# Designing a minibinder for a Legionella DUF4332 protein

The target is a DUF4332 domain-containing protein from Legionella.

Target sequence: MYKLSQLESIGVKFRELLQKAGIEDQEQLLAACSQRSGRQALAKETGINPKLILKWTQQADLARINGIGEEYAELLEFSGVDSVQTLAQFTPEKLFQTMLQVNEQANLVRAMPSMTKIESWIEQAQTLPSMLE

Starting binder sequence: MEEFLKELKEAKGSVRKIIYKYFKKILEKDEIEKGYEVLKAVAEINPFYAKFAAKIYIDLLEEYILAYPDDKKAVEEAKRWIKRFEEELKKQ

This is the structural model for those sequences.
Amino acid sequence: MYKLSQLESIGVKFRELLQKAGIEDQEQLLAACSQRSGRQALAKETGINPKLILKWTQQADLARINGIGEEYAELLEFSGVDSVQTLAQFTPEKLFQTMLQVNEQANLVRAMPSMTKIESWIEQAQTLPSMLE
Amino acid sequence: MEEFLKELKEAKGSVRKIIYKYFKKILEKDEIEKGYEVLKAVAEINPFYAKFAAKIYIDLLEEYILAYPDDKKAVEEAKRWIKRFEEELKKQ
């Protein structure tokens, strides 16, 4: 779980607004925004588009998985993996093929993750409680 | 622009980051309208990259609006470009 200042995908002004609302890391973001009502409240307080808040909350949810860096998190997002719950439903082979097809078009990562990494991510996802609504 | 497009053509991964950095430079120079020229050039390289470019620019413009709320002309211009880029995302 990262401080928001360590994430390149969240702009400086966005981070400032989130900090004023008491959110400085992905754990705090996930806690405040796991439910739609919390995301709507944060959007009202900060002026930030609720679609962006949801996107960042989904990234924070995936960050509960050890070994998923920001680069692979983006590839997972574009592969349709937007939560720990969704990740837990994949087989390793299906996830690899989905990610491969996406990266062939989008060129998001230099190298695909190993099957060992993918298996570890899915195993972790299957042991973690669902949080996002 | 020529150096950006060369970097994009030669990229091995990190395409989204390359596009993000370039759009940030454009907005730091207050060249909001140049974003459309960049989108077209990116689409000629790879149509899938253009989807990322449009999404990235929309997000950056939404941040720009929140950063400069008192500059009514800049905010209005940024909103017009957000709408235009949203229309580009709907095209196939």
């Amino acid at each position: 779980m990262y401080k928001l200042s360590q994430l390149e995908s969240i702009g400086v002004k966005f981070r400032e607004l989130l900090q004023k609302a008491g959110i400085e890391d992905q754990e705090q973001l996930l806690a405040a925004c796991s439910q739609r009502s919390g995301r709507q409240a944060l959007a009202k307080e900060t002026g930030i588009n609720p679609k962006l808040i949801l996107k960042w909350t989904q990234q924070a949810d995936l960050a509960r998985i050890n070994g998923i860096g920001e680069e692979y998190a983006e590839l997972l997002e574009f592969s349709g993996v937007d939560s720990v719950q969704t990740l837990a439903q994949f087989t390793p082979e299906k996830l690899f093929q989905t990610m491969l097809q996406v990266n062939e078009q989008a060129n998001l990562v230099r190298a695909m993750p190993s099957m060992t990494k993918i298996e570890s991510w899915i195993e972790q996802a299957q042991t973690l409680p669902s949080m996002l609504e | 622009m020529e150096e950006f497009l060369k970097e994009l053509k030669e990229a091995k991964g990190s395409v989204r980051k390359i596009i993000y950095k370039y759009f940030k430079k454009i907005l730091e120079k207050d060249e909001i309208e140049k974003g459309y020229e960049v989108l077209k050039a990116v689409a000629e390289i790879n149509p899938f990259y253009a989807k990322f470019a449009a999404k990235i620019y929309i997000d950056l413009l939404e941040e720009y609006i929140l950063a400069y709320p008192d500059d009514k002309k800049a905010v209005e211009e940024a909103k017009r470009w957000i709408k235009r880029f949203e229309e580009e995302l709907k095209k196939q």

All structures and outcomes here come from comparing computed models, not from measurement.

## S14G and K24R

Binder loop residue S14 forms backbone hydrogen bonds with target N107 and L108, while K24, in binder helix 2, has no steady partner. What do S14G and K24R do?

The mutant is predicted to bind more tightly. G14 keeps the backbone bonds, R24 grazes target G11, and binder E63 gains a hydrogen bond to the backbone of target F14. The serine side chain seems dispensable, though neither substitution can be credited alone. Both enter the baseline, the best design so far, on which each new mutant is built and against which it is judged.

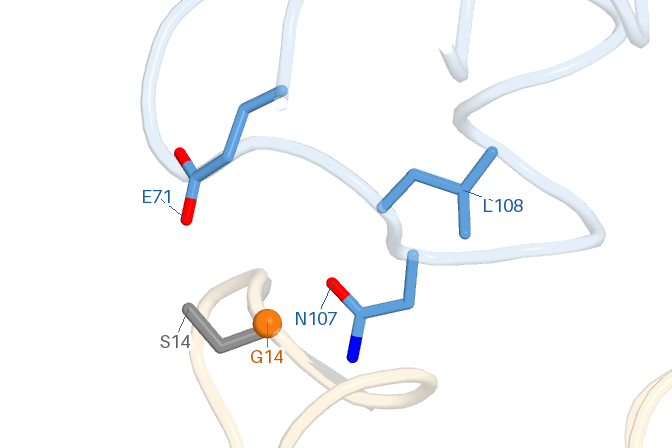
S14G beside target E71, N107 and L108, with the old side chain gray, the new residue orange and the target's residues blue. Each close-up shows one of several predicted models, with close polar atoms joined by dashes; the discussion ignores those that don't recur across predictions.

## D59R and E63V

In binder helix 4, D59 touches target L52 and forms a salt bridge with K55, while binder E63 hydrogen-bonds to the target backbone at V12, K13 and F14. How do D59R and E63V fare?

Predicted binding is far weaker, and the baseline stays. The mutant cannot be placed reliably, so its contacts are unknown. Arginine may repel target K55, and a valine side chain cannot accept hydrogen bonds.

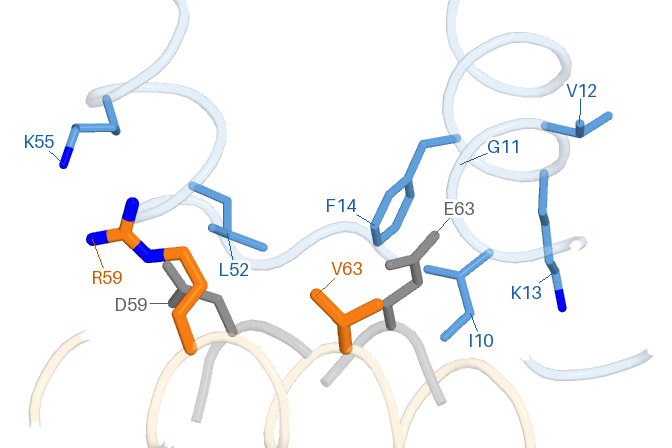
E63V and D59R with target I10, G11, V12, K13, F14, L52 and K55.

## N46H and E62N

What follows from N46H, in a binder loop that brushes target Q105, together with E62N, where helix 4 hydrogen-bonds to target N49?

The pair is expected to reduce affinity sharply and is dropped. Neither new residue holds a steady contact. The binder shifts, picking up salt bridges to target E70 and E77 but losing the backbone bonds from its A11, G13 and G14 to target N107. The new charge pairs apparently cannot make up for the original fit.

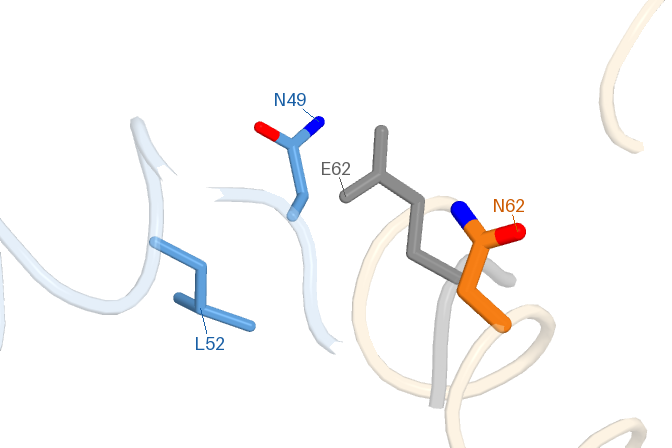
E62N near target N49 and L52.

## E63F and L66R

Binder E63 bonds to the target backbone from V12 to F14, and binder L66, a helical turn away, nestles among target F14, L17, G47 and I48. What happens with E63F and L66R?

This mutant is predicted to bind far more weakly and is set aside. Its placement is too uncertain to show contacts. Plausibly, phenylalanine forfeits the hydrogen bonds while arginine brings a charge into a hydrophobic patch.

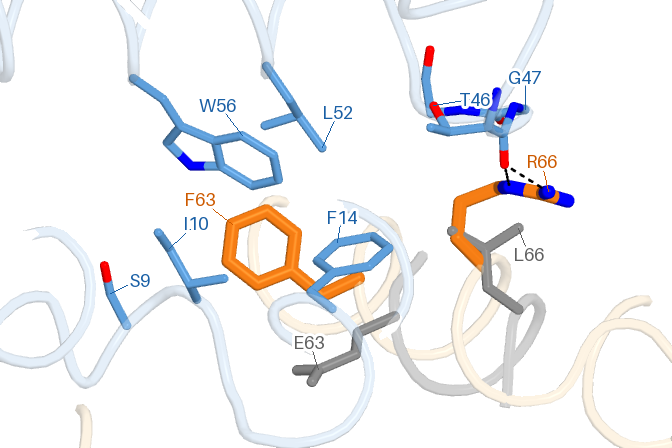
E63F and L66R with target S9, I10, F14, T46, G47, I48, L52 and W56.

## R24V and F52Y

How does the binder respond to R24V and F52Y, given that R24 only skims target G11 while F52, in helix 4, rests against target F78, A106 and L108?

It is predicted to bind more weakly, so neither is kept. V24 has no steady partner, and Y52 retains target F78 and L108 but loses A106. The added hydroxyl may suit this nonpolar surface poorly, although losing the arginine could also matter.

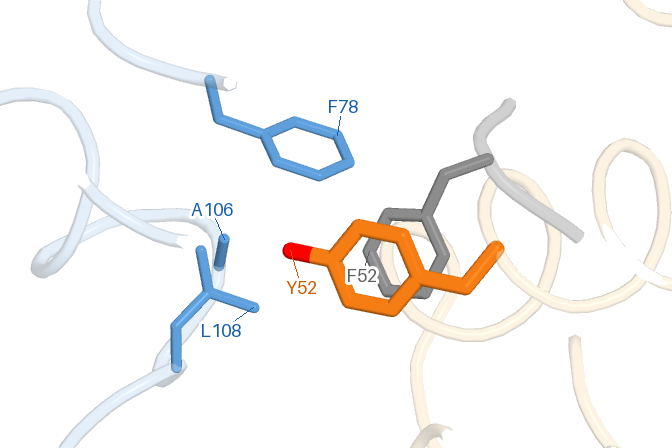
F52Y with target F78, A106 and L108.

## A50K and L66A

In binder helix 4, A50 makes no lasting contact, whereas L66 covers the target patch around F14, L17 and I48. What is the effect of A50K with L66A?

Expected affinity falls steeply, leaving the baseline in place. K50 also finds no partner, and A66 scarcely reaches target F14 and L17, though binder E62 adds contact with target L52. Lost hydrophobic packing is the likeliest cause, but L66A is not tested alone.

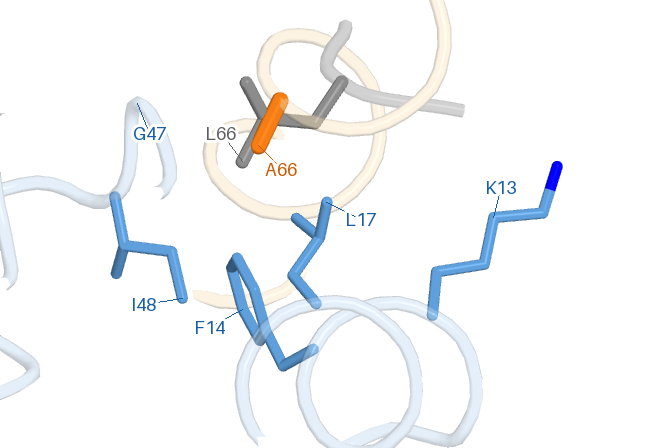
L66A beside target K13, F14, L17, G47 and I48.

## R16A and F48K

R16, in binder helix 2, forms a salt bridge with target E74 close to the like-charged K55. Binder F48, in helix 4, lies against target Q105 and A106. What do R16A and F48K bring?

They are expected to reduce affinity greatly and are discarded. A16 hardly reaches target E74, and K48 keeps only Q105. Target E8 gains a backbone bond to binder R24 but loses a salt bridge to binder K17. Both the lost pairing with target E74 and the missing aromatic ring may contribute.

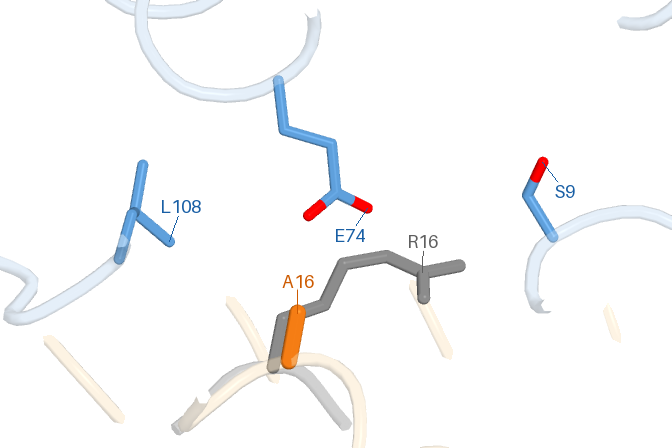
R16A with target S9, E74 and L108.

## R16Q and A67T

What if binder R16, paired with target E74 near K55, instead takes R16Q, alongside A67T where helix 4 meets target K13?

The mutant is predicted to bind more tightly and becomes the baseline. Q16 hydrogen-bonds to target E74 and the backbone of L108, while T67 only grazes target K13. Binder N46 gains a bond to the backbone of target Q105, and binder E63 loses its bond to target F14. Glutamine may satisfy E74 without repelling K55, but its share cannot be separated from the threonine's.

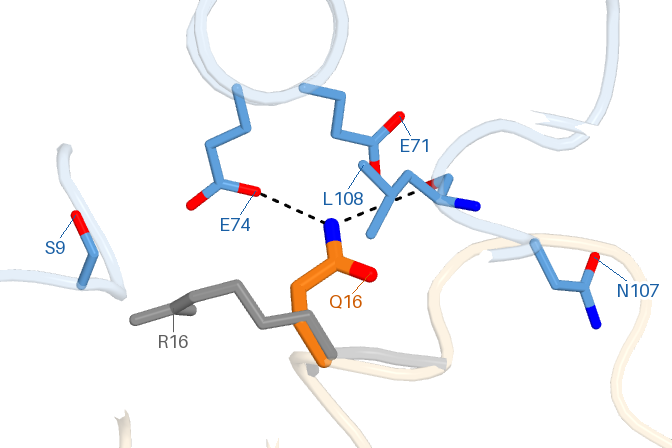
R16Q among target S9, E71, E74, N107 and L108.

## Y20R

Y20, in binder helix 2, makes only glancing contact with target E8 and G11. What does Y20R change?

It is expected to enhance affinity and joins the baseline. R20 lies against target E8 and S9 and forms salt bridges with E8 and E74. Binder R24 now engages target E8 too, through a salt bridge and a backbone hydrogen bond. A long, positive side chain probably suits this spot because it can span these acidic residues.

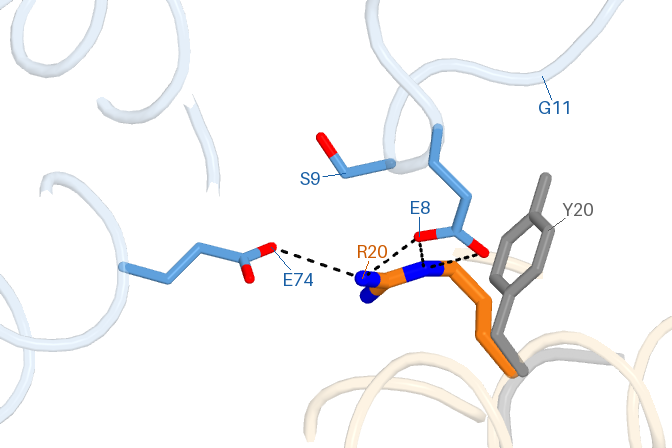
Y20R with target E8, S9, G11 and E74.

## Q16R

Binder Q16 hydrogen-bonds to target E74 and the L108 backbone. With R20 now beside it, what comes of the reversal Q16R?

Predicted affinity is essentially unchanged, and Q16 stays. R16 restores the salt bridge to target E74 and touches F78 and L108, but again sits near K55, and binder N46 loses its bond to target Q105. These effects may cancel, which cautions against crediting the earlier gain to glutamine alone.

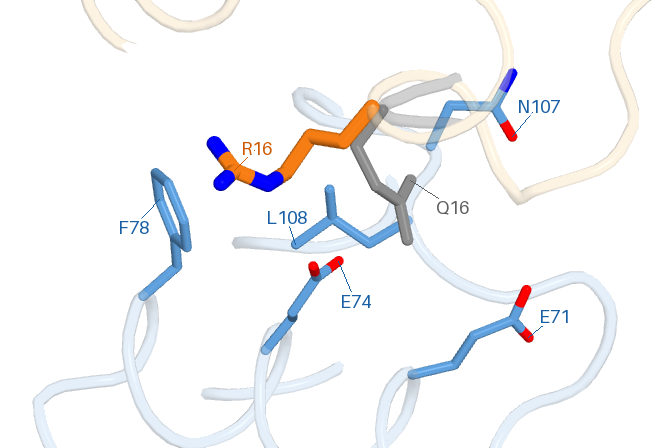
Q16R beside target E71, E74, F78, N107 and L108.

## F52R

How does F52R play out, where the binder's ring sits on target F78, A106 and L108?

The mutant is predicted to bind much more weakly, so F52 remains. R52 still touches target F78 and forms a salt bridge with E74, but lies near the positive K55. Binder Q16 and N46 lose their bonds to the target backbone. An extra salt bridge seems a poor trade for nonpolar packing here.

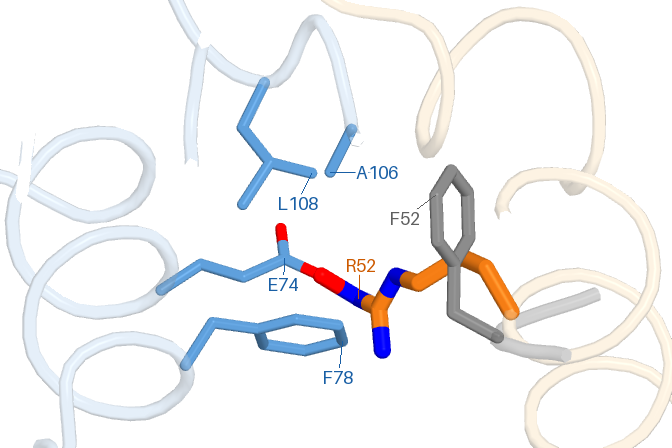
F52R with target E74, F78, A106 and L108.

## R20I and F48K

Binder R20 bridges target E8 and E74, and binder F48 now contacts target F78, Q105 and A106. Where do R20I and F48K lead?

A large drop in affinity is predicted, and neither is retained. I20 has no steady contact, and K48 holds only target Q105. Binder R24 loses its salt bridge, and binder Q16 and E63 lose bonds to the target backbone. Lost charge pairing and lost aromatic packing probably both contribute.

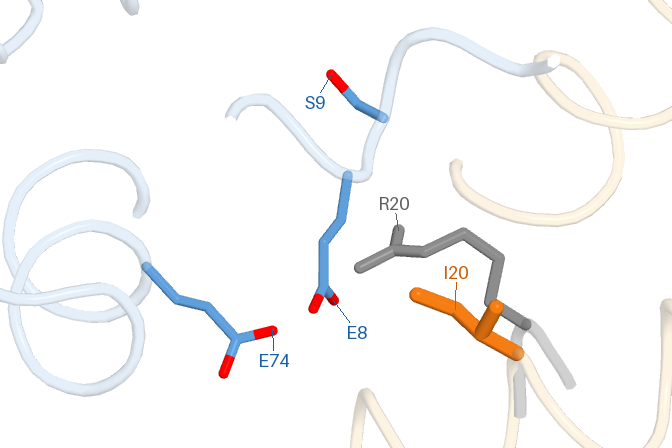
R20I near target E8, S9 and E74.

## G13Y and E63H

Binder loop residue G13 bonds through its backbone to target N107, while binder E63 engages the target backbone from V12 to F14. What results from G13Y and E63H?

Together they are expected to reduce affinity severely, and the baseline stands. Y13 leans on target V109 and R110, but binder positions 11 and 13 lose their bonds to target N107. H63 touches target F14 without the glutamate's hydrogen bonds. Glutamate probably suits the exposed backbone NH groups at the start of that target helix, though either substitution could drive the loss.

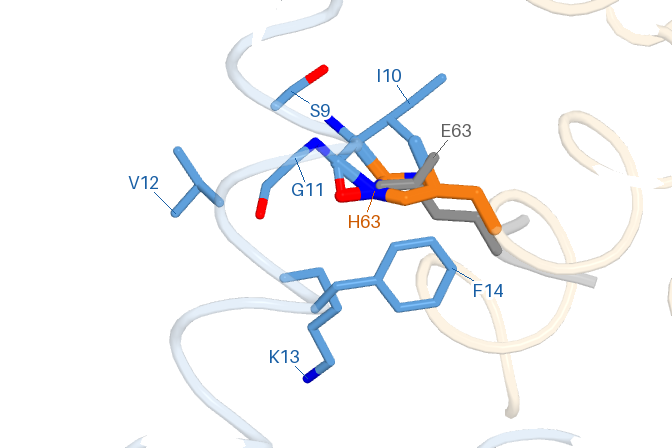
E63H with target S9, I10, G11, V12, K13 and F14.

## R20I

What does R20I do alone, replacing the binder arginine that pairs with target E8 and E74?

The mutant is predicted to bind more weakly and is not kept. I20 just brushes target E8, binder R24 loses its salt bridge there, and binder Q16 loses its bond to the target L108 backbone. Arginine thus appears to support a wider polar network. The loss is smaller than with F48K included, suggesting that the lysine carries its own cost.

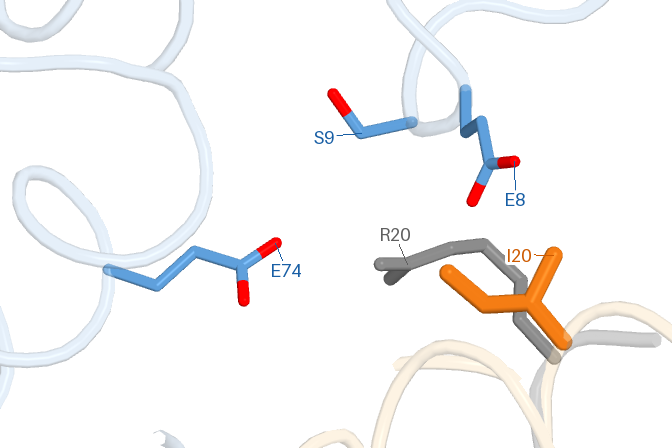
R20I beside target E8, S9 and E74.

## K17N

K17, in binder helix 2, touches target E8 and forms a salt bridge with E71. What is the effect of K17N?

The mutant is predicted to bind about as tightly as the baseline, which keeps K17. N17 still touches target E8 and hydrogen-bonds to E71, so a neutral polar residue may suffice. Binder R20 and R24 lose their salt bridges to target E8, suggesting that those pairings are not essential.

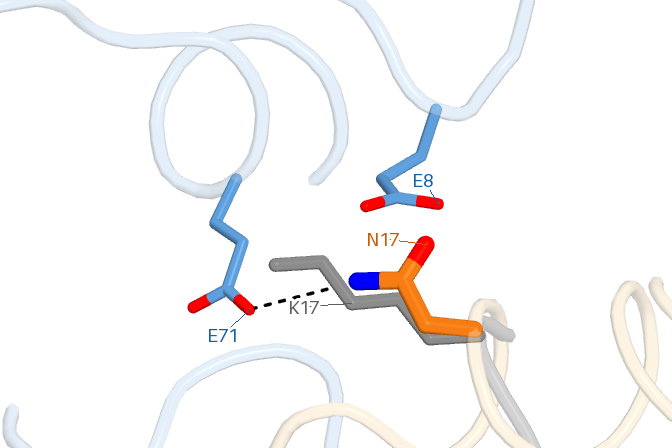
K17N with target E8 and E71.

## R20I and F52I

Binder R20 pairs with target E8 and E74, and binder F52 covers target F78, A106 and L108. How do R20I and F52I behave together?

Expected affinity is about level, and the baseline is unchanged. I20 skims target E8 and S9, and I52 fits against target F78 and A106. Binder E62 gains contact with target L52, while binder R24 loses its salt bridge. Since R20I alone weakens predicted binding, F52I appears to compensate, though the contacts do not explain how.

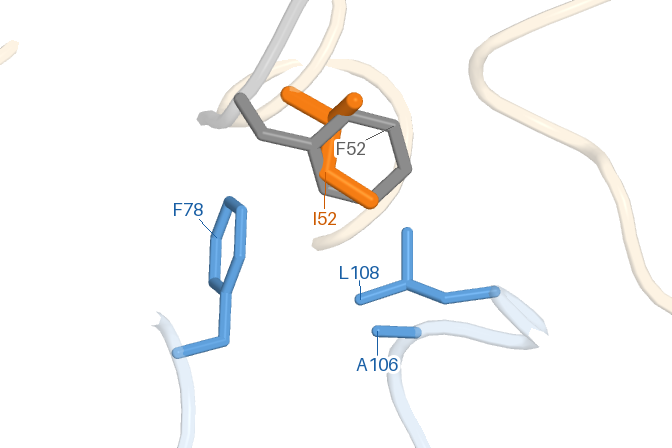
F52I beside target F78, A106 and L108.

## S14G, R16Q, Y20R, K24R and A67T

The best design overall carries these substitutions. It is predicted to bind far more tightly than the starting binder, and its interface is modelled with confidence.

Final binder sequence: MEEFLKELKEAKGGVQKIIRKYFRKILEKDEIEKGYEVLKAVAEINPFYAKFAAKIYIDLLEEYILTYPDDKKAVEEAKRWIKRFEEELKKQ

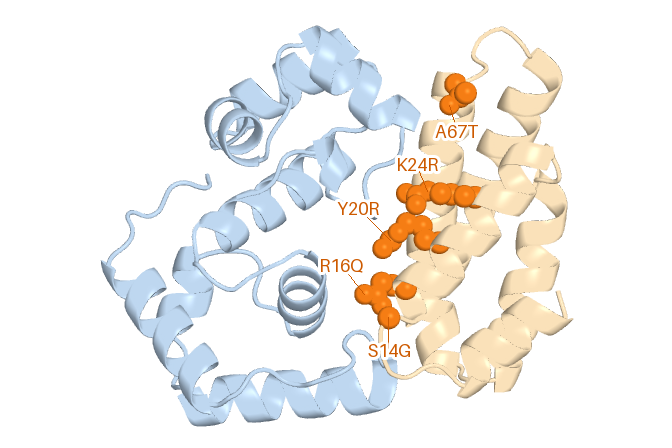
The whole final complex, with the target pale blue, the binder pale orange and side chains that differ from the start as orange spheres.

## What does this target want from a binder?

The predictions favor a binder backbone that hydrogen-bonds to target N107 and L108 through A11, G13, G14 and V15. In binder helix 2, they favor long polar or positive side chains facing target E8, E71 and E74: glutamine or arginine at 16, lysine or asparagine at 17, and arginine at 20, supported by R24.

Along binder helix 4, they favor hydrophobic residues at 48 and 52 against target F78 and A106, with phenylalanine at both, or possibly isoleucine at 52. Binder L66 supplies nonpolar bulk against target F14, L17 and I48. Between these patches, binder D59 pairs with target K55, binder E62 with target N49, and binder E63 with the target backbone from V12 to F14, although these acids are only ever changed alongside another residue.

The models argue against positive charge at binder position 52, and probably at 48, and against isoleucine at 20 on its own. With less certainty, since the evidence comes from paired substitutions, they also disfavor shrinking or charging binder L66, adding bulk at binder G13, and replacing the binder's acids at 59, 62 and 63.